User: A phenylalanine juts from a loop at the binding site of my target, an RNase H type-1 domain-containing protein from Bacillota.

Target: MKKLQCYVASSFDELNKKCGYGVIMKEECRPIDIISGFTEESWQIKSCQVGGYLIGVLKGIQYAIDNNYDEVTIFYNFEGTDRYTKIRNSEGLSDVVKTYLSGFKDLEQKIDIKFEKVNMNLFIPRTNLQRAYKISRKATQEEFDEFHILHKR

Starting minibinder: GIAELVEFLRKEYPQLDEDILGLFADYIRMQAAEGEYSDEQFDRMEMELNEALKDKGLSFFDVIKKLEKFAEELKKEQ

In silico complex, binder last:
């Protein structure tokens, strides 16, 4: 059984009107890869860092599918990450949340997905989330939408 | 703080020897020392601790989750 852990964070840069995301991928503490990118689409940044957070989650799950993992665990601190997946009535939800739900439902059919909320008062995996956050902030200063930062480079 | 967390681990997981408890203490200190450790140093410590726990038949993430729960309870008492 091949398992991936993804630490997902997002940030919003008000000056540049960009929402960044950072995703750190690990296999039982072993660093595997990092996804860094941003969006500046108005419908995705309307709720600041929320859009980037949801994009990062889907990208982490897609990475696990693309690399033949059997399970992915998403480590997060934004409450909506897990809560939105359990909503029965999508009426009144923003476009970014609706798109997330649609994407999540498609990916859920292809891999076992688990969510683990990080308590900000605790040590682990808080440090990995802080690193993902710093990556997301750096991404808002870049000219490219997305790039991979290979850990072992 | 850290002494209470280490004592909790000692009691909850009697299979952990003092060397492994020392690794845990170092890991906890590393988490609190933002900016003093490289990403590479952090990853090495995390991997070393994970391997030591696996040798005792323990899941790193399960142990950390229990430790986090205890730490929350300890914080409420202070």
């Amino acid at each position: 059984m091949k398992k991936l852990q993804c630490y997902v964070a997002s940030s919003f840069d008000e000056l540049n009107k960009k929402c960044g995301y950072g995703v750190i991928m690990k296999e039982e503490c072993r660093p595997i890869d990092i996804i860094s990118g941003f969006t500046e689409e108005s419908w995705q940044i309307k709720s600041c860092q929320v859009g980037g957070y949801l994009i990062g989650v889907l990208k982490g799950i897609q990475y696990a599918i693309d690399n033949n993992y059997d399970e992915v665990t998403i480590f997060y601190n934004f409450e909506g990450t897990d809560r939105y997946t359990k909503i029965r009535n999508s009426e009144g939800l923003s476009d970014v949340v609706k798109t997330y739900l649609s994407g999540f439902k498609d990916l859920e059919q292809k891999i076992d997905i688990k969510f683990e909320k990080v308590n900000m008062n605790l040590f682990i995996p808080r440090t990995n989330l802080q690193r993902a956050y710093k990556i997301s902030r750096k991404a808002t200063q870049e000219e490219f939408d997305e790039f991979h930062i290979l850990h072992k480079r | 703080g850290i002494a209470e967390l280490v004592e909790f681990l000692r009691k909850e997981y009697p299979q952990l020897d003092e060397d492994i408890l020392g690794l845990f203490a170092d890991y906890i200190r590393m988490q609190a020392a933002e900016g003093e450790y490289s990403d590479e140093q952090f990853d090495r410590m995390e991997m070393e601790l994970n391997e030591a726990l696996k040798d005792k038949g323990l899941s790193f993430f399960d142990v950390i989750k229990k430790l986090e729960k205890f730490a929350e309870e300890l914080k409420k008492e202070q």

How does the binder fare with tyrosine 27 to methionine plus glutamate 46 to tyrosine?

Model: All structures and outcomes here are computed predictions, with no binding measurements behind them.

This mutant is predicted to be damaging relative to the template, meaning the best design so far. Originally, binder Tyr27 in helix 2 rests on target Ile124, while Glu46 in helix 3 forms a salt bridge with target Lys26 and touches Cys29. The mutant cannot be placed reliably, and neither substitution can be blamed alone.

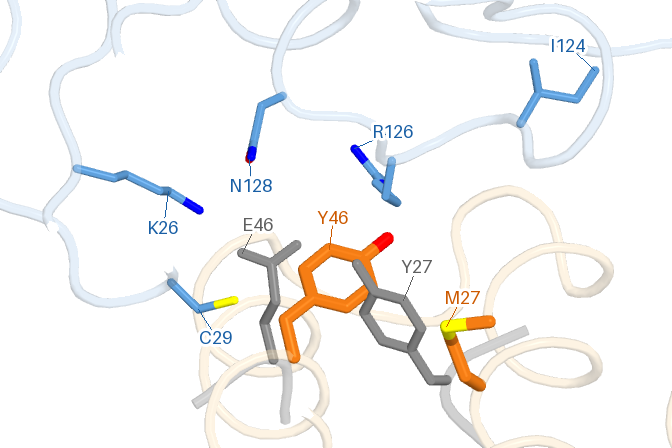
Tyrosine 27 to methionine and glutamate 46 to tyrosine near Lys26, Cys29 and Ile124, with old side chains gray, new ones orange and target residues blue. These views use one predicted model apiece and draw its polar contacts as dashes; some don't hold up in repeat predictions, and the text doesn't count them.

User: What about aspartate 43 to leucine?

Model: The prediction is severely damaging. Binder Asp43 in helix 3 pairs with target Lys26 and Arg131 and touches Pro31. Leucine cannot complement those positive charges, which may be why no dependable complex emerges.

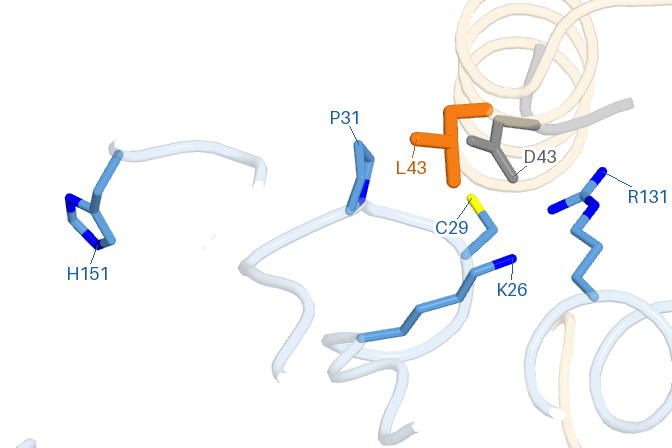
Aspartate 43 to leucine beside target Lys26, Pro31 and Arg131.

User: And leucine 5 to phenylalanine with lysine 75 to phenylalanine?

Model: Together they are predicted to be highly advantageous, and this mutant becomes the template. In helix 1, Leu5 only grazes target Phe123, whereas Phe5 lies against Ile124. In helix 4, position 75 trades a hydrogen bond with target Asn121 for packing against Leu122. Binder Ala32 also reaches Phe123, while Tyr27 and Ile64 leave Ile124. Aromatic rings plausibly suit this hydrophobic loop, though their separate contributions are unknown.

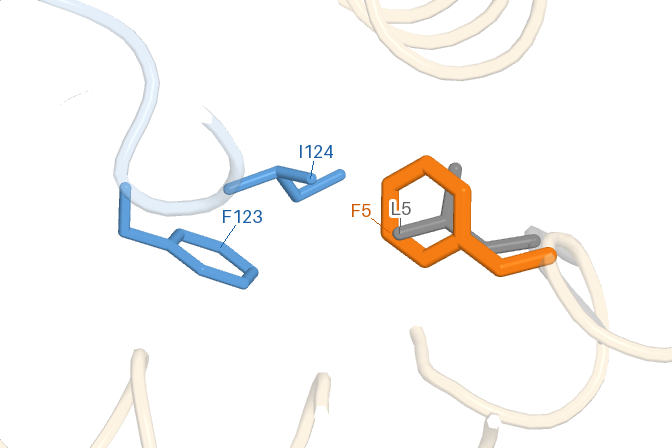
Leucine 5 to phenylalanine beside target Phe123 and Ile124.

User: What does lysine 65 to isoleucine do?

Model: It is predicted to be strongly damaging. Binder Lys65 in helix 4 forms a salt bridge with target Glu116. Isoleucine still touches that residue, suggesting that the charge matters. The binder also loses the Phe5 and Ala32 contacts and a hydrogen bond from Glu68 to the backbone of target Asn119.

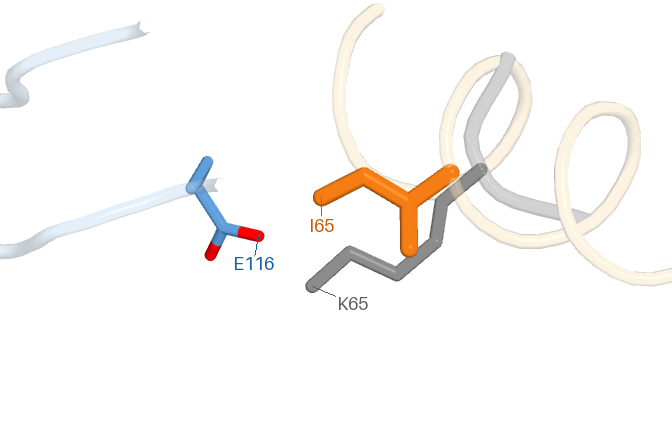
Lysine 65 to isoleucine opposite target Glu116.

User: Phenylalanine 42 to histidine?

Model: This is predicted to be tolerated, with essentially no change, so the template keeps Phe42. Either ring lies against target Thr127 from helix 3, so a flat shape may suffice.

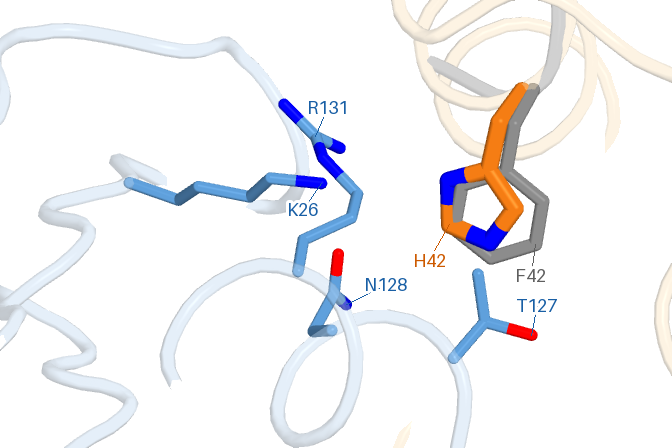
Phenylalanine 42 to histidine near target Thr127 and Asn128.

User: How about glutamate 46 to leucine?

Model: A severely damaging effect is predicted, with no convincing binding arrangement. In this template, Glu46 hydrogen-bonds to target Asn128 besides pairing with Lys26 and touching Cys29. Leucine can make neither polar interaction, a likely cause.

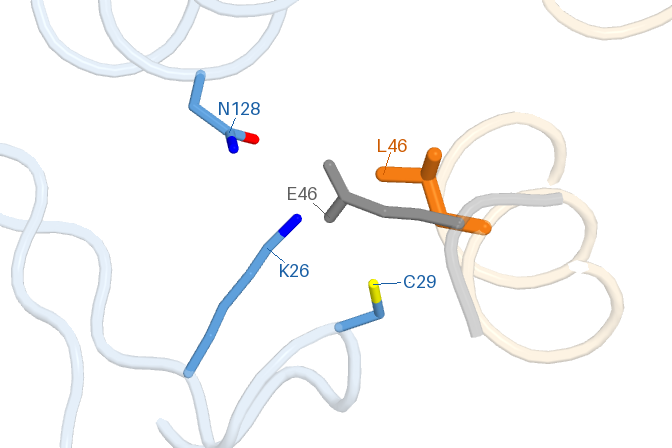
Glutamate 46 to leucine near target Lys26, Cys29 and Asn128.

User: And glutamine 31 to glutamate?

Model: The substitution is predicted to be advantageous and joins the template. Binder Gln31 in helix 2 touches target Phe123 and hydrogen-bonds to Thr127. Glu31 keeps a bond to Thr127, adds bonds to the backbone of Arg126 and Thr127, and nestles against Ile124 and Pro125. A carboxylate probably suits the free backbone NH groups where this target helix begins. Binder Tyr27 replaces Phe5 on Ile124, while Ala71 and Glu72 release target Leu122.

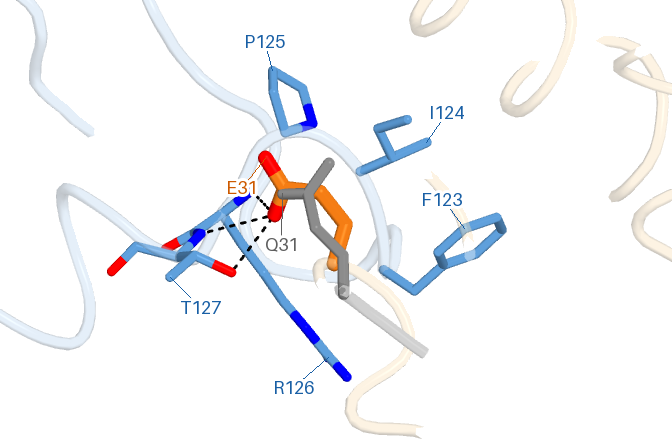
Glutamine 31 to glutamate beside target Ile124, Pro125, Arg126 and Thr127.

User: What happens with glutamate 46 to methionine?

Model: It is predicted to be very damaging. Methionine retains the contact with target Cys29 but loses the bonds to Lys26 and Asn128, and packing around Ile124 rearranges. As with leucine, hydrophobic bulk seems a poor replacement for the carboxylate.

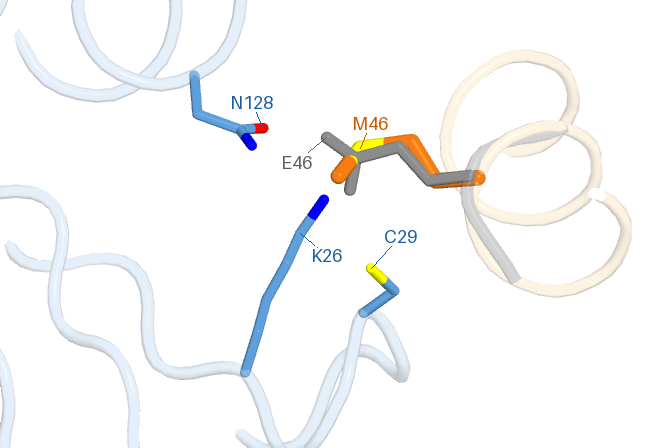
Glutamate 46 to methionine near target Lys26, Cys29 and Asn128.

User: Phenylalanine 5 to tyrosine?

Model: Tyrosine is predicted to be tolerated and about neutral, so Phe5 stays. Both rings meet target Phe123, suggesting room for the hydroxyl. An added contact between binder Leu67 and target Ile124 brings no evident benefit.

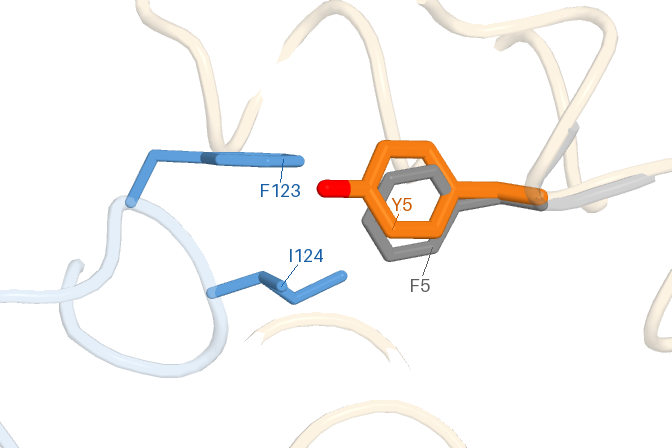
Phenylalanine 5 to tyrosine beside target Phe123 and Ile124.

User: What about tyrosine 27 to valine?

Model: This mutant is predicted to be strongly damaging. Valine, like tyrosine, touches target Ile124, so that contact does not explain it. Binder Glu31 shifts, however, leaving Pro125 and exchanging its bonds to the Arg126 and Thr127 backbone for one to the Ile124 backbone. The larger ring may help hold Glu31 in position.

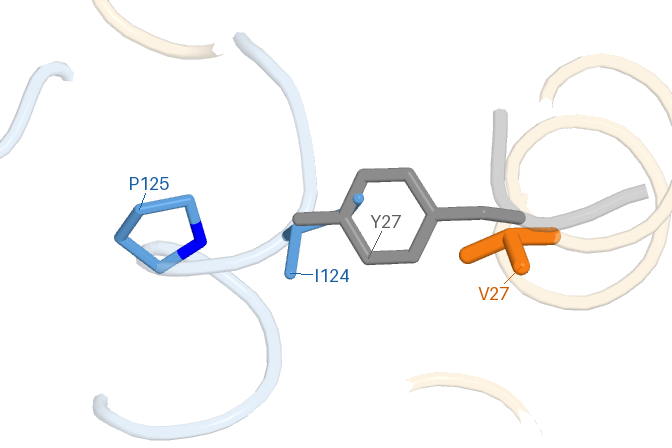
Tyrosine 27 to valine beside target Ile124 and Pro125.

User: And aspartate 43 to glutamate with methionine 47 to lysine?

Model: The pair is predicted to be severely damaging. In the template, Asp43 bridges target Lys26 and Arg131, and Met47, a helical turn along, covers target Cys29, Arg30 and Pro31. The mutant has no trustworthy placement. A longer acid might fit poorly, or lysine might be repelled by Arg30.

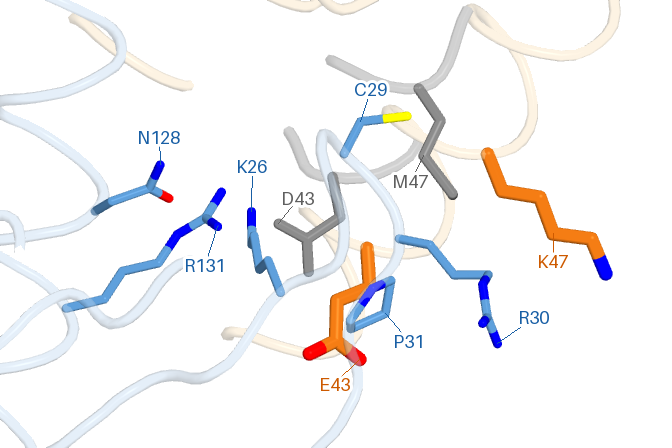
Aspartate 43 to glutamate and methionine 47 to lysine near target Lys26, Arg30, Pro31 and Arg131.

User: Aspartate 43 to asparagine with phenylalanine 60 to glutamate?

Model: The predicted effect is very damaging. Asn43 keeps touching target Pro31, but hydrogen bonds replace the salt bridges to Lys26 and Arg131. In helix 4, Phe60 rests on target Cys29, which Glu60 hardly reaches. Binder Met47 also loses Pro31, and Phe61 moves from target Gln5 to Glu116. Lost charge pairing and looser packing could both contribute.

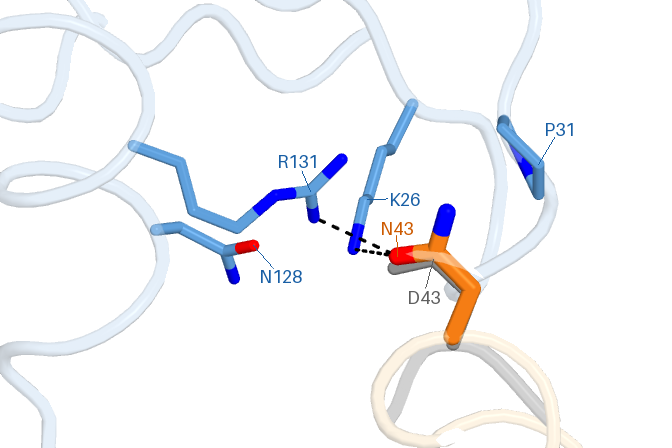
Aspartate 43 to asparagine near target Lys26, Pro31 and Arg131.

User: How about glutamate 31 to phenylalanine with lysine 65 to tyrosine?

Model: These are predicted to be severely damaging together, leaving the binder's position uncertain. They remove both the carboxylate that bonds to target Arg126 and Thr127 and the charge paired with target Glu116. Either loss might be responsible.

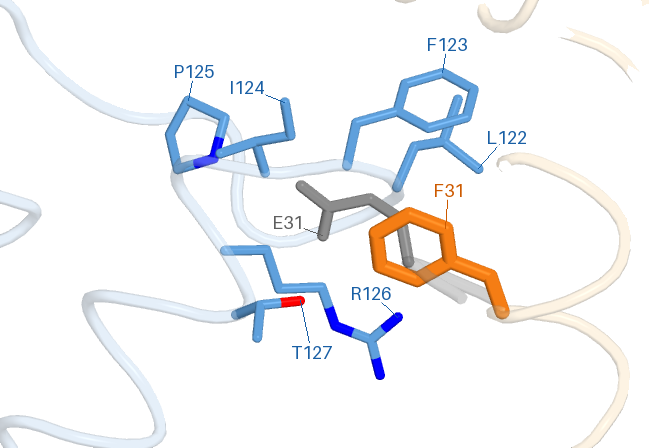
Glutamate 31 to phenylalanine beside target Pro125, Arg126 and Thr127.

User: Tyrosine 37 to phenylalanine with phenylalanine 61 to aspartate?

Model: A strongly damaging outcome is predicted, without a reliable complex. Binder Tyr37, in a loop, only brushes target Thr127, while Phe61 in helix 4 covers Gln5 and Phe75 on the target's strands. Placing a charge against that aromatic surface is a plausible cause, though it is not isolated.

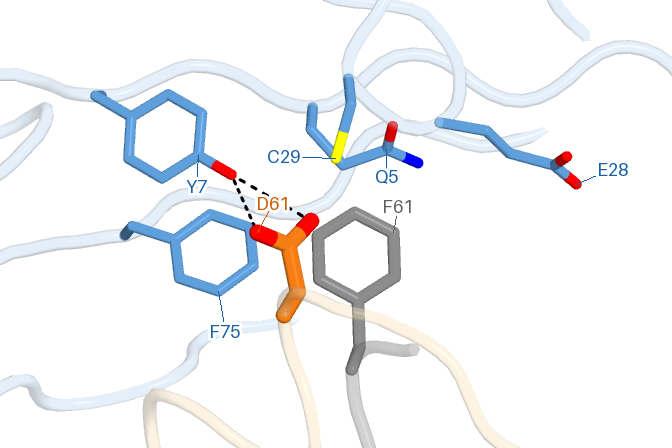
Phenylalanine 61 to aspartate near target Gln5, Tyr7 and Phe75.

User: What of glutamate 31 to methionine with phenylalanine 42 to leucine?

Model: This combination is predicted to be damaging. Met31 touches target Ile124 and makes a backbone-to-backbone bond with Arg126, but lacks glutamate's side-chain hydrogen bonds. Position 42 moves from target Thr127 to Arg126, which binder Tyr37 and Asp39 now also engage. These gains apparently fail to offset the losses, which include packing by binder Tyr27, Ala32 and Ile64.

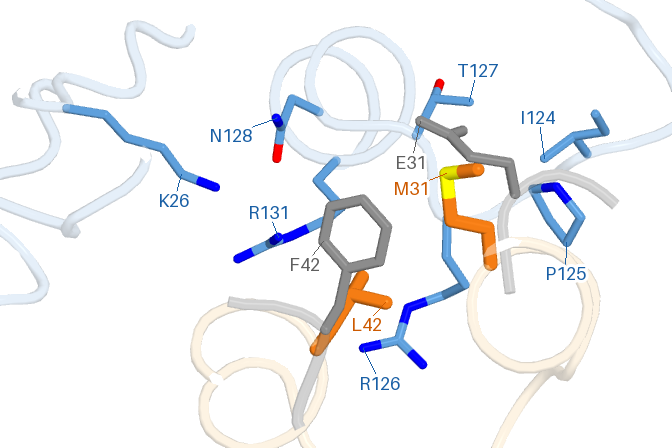
Glutamate 31 to methionine and phenylalanine 42 to leucine near target Ile124, Arg126 and Thr127.

User: And phenylalanine 42 to leucine alone?

Model: By itself it is predicted to be severely damaging. Leu42 loses target Thr127 and finds no stable partner. Binder Glu31 loses Ile124, Pro125 and its bond to the Arg126 backbone, although Glu34 gains bonds to target Arg126 and Gln130. Since histidine is tolerated, a ring here may support the neighboring contacts.

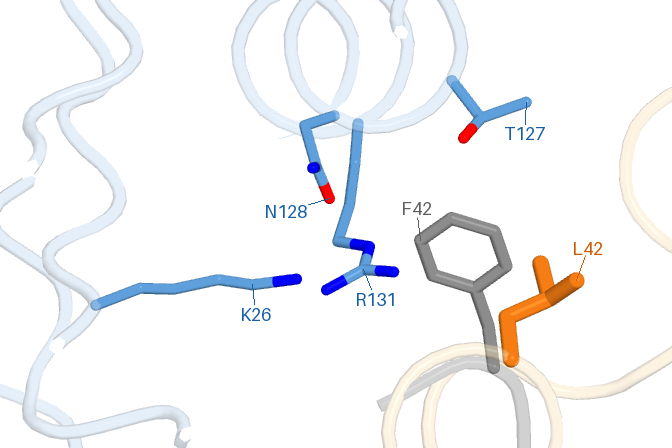
Phenylalanine 42 to leucine near target Thr127 and Asn128.

User: What about aspartate 43 to glutamate alone?

Model: It is predicted to be very damaging, even with Met47 intact. The charge is preserved, yet no credible complex results. Bridging target Lys26 and Arg131 beside Pro31 seems to require aspartate's short reach.

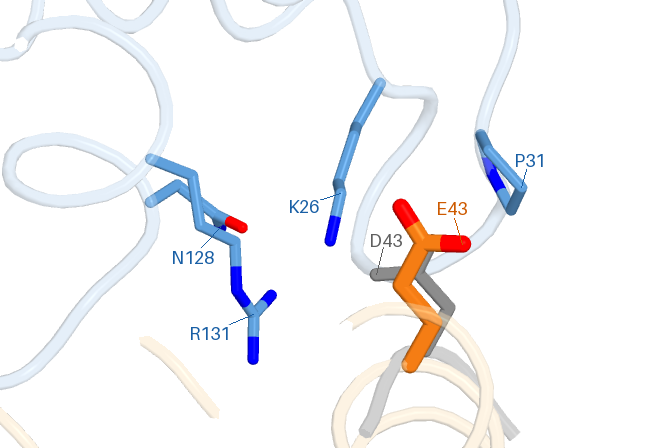
Aspartate 43 to glutamate near target Lys26, Pro31 and Arg131.

User: Which design is best overall?

Model: It carries leucine 5 to phenylalanine, glutamine 31 to glutamate and lysine 75 to phenylalanine. The set is predicted to be highly advantageous over the start, with a confidently modelled interface.

Final sequence: GIAEFVEFLRKEYPQLDEDILGLFADYIRMEAAEGEYSDEQFDRMEMELNEALKDKGLSFFDVIKKLEKFAEELFKEQ

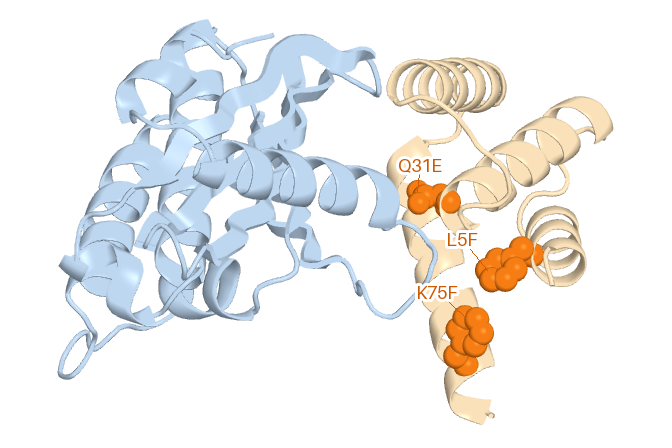
The final complex, with the target pale blue, the binder pale orange and side chains that differ from the start as orange spheres.

User: What does this target want from a binder?

Model: The predictions favor precisely placed charges: binder Asp43 between target Lys26 and Arg131, Glu46 at Lys26 and Asn128, Lys65 opposite Glu116, and Glu31 against the backbone of Arg126 and Thr127.

They also favor rings around the target's hydrophobic loop: phenylalanine or tyrosine at binder position 5 on Phe123, together with Phe75 on Leu122 and Phe123, and Tyr27 on Ile124. Binder position 42 accepts phenylalanine or histidine against Thr127. Binder Met47 and Phe60 cover target Cys29, and Phe61 covers the strands, though evidence for keeping these three comes only from double mutants.

The predictions argue against neutralizing those charges, lengthening Asp43, or replacing the rings at binder positions 27 and 42 with smaller aliphatic side chains.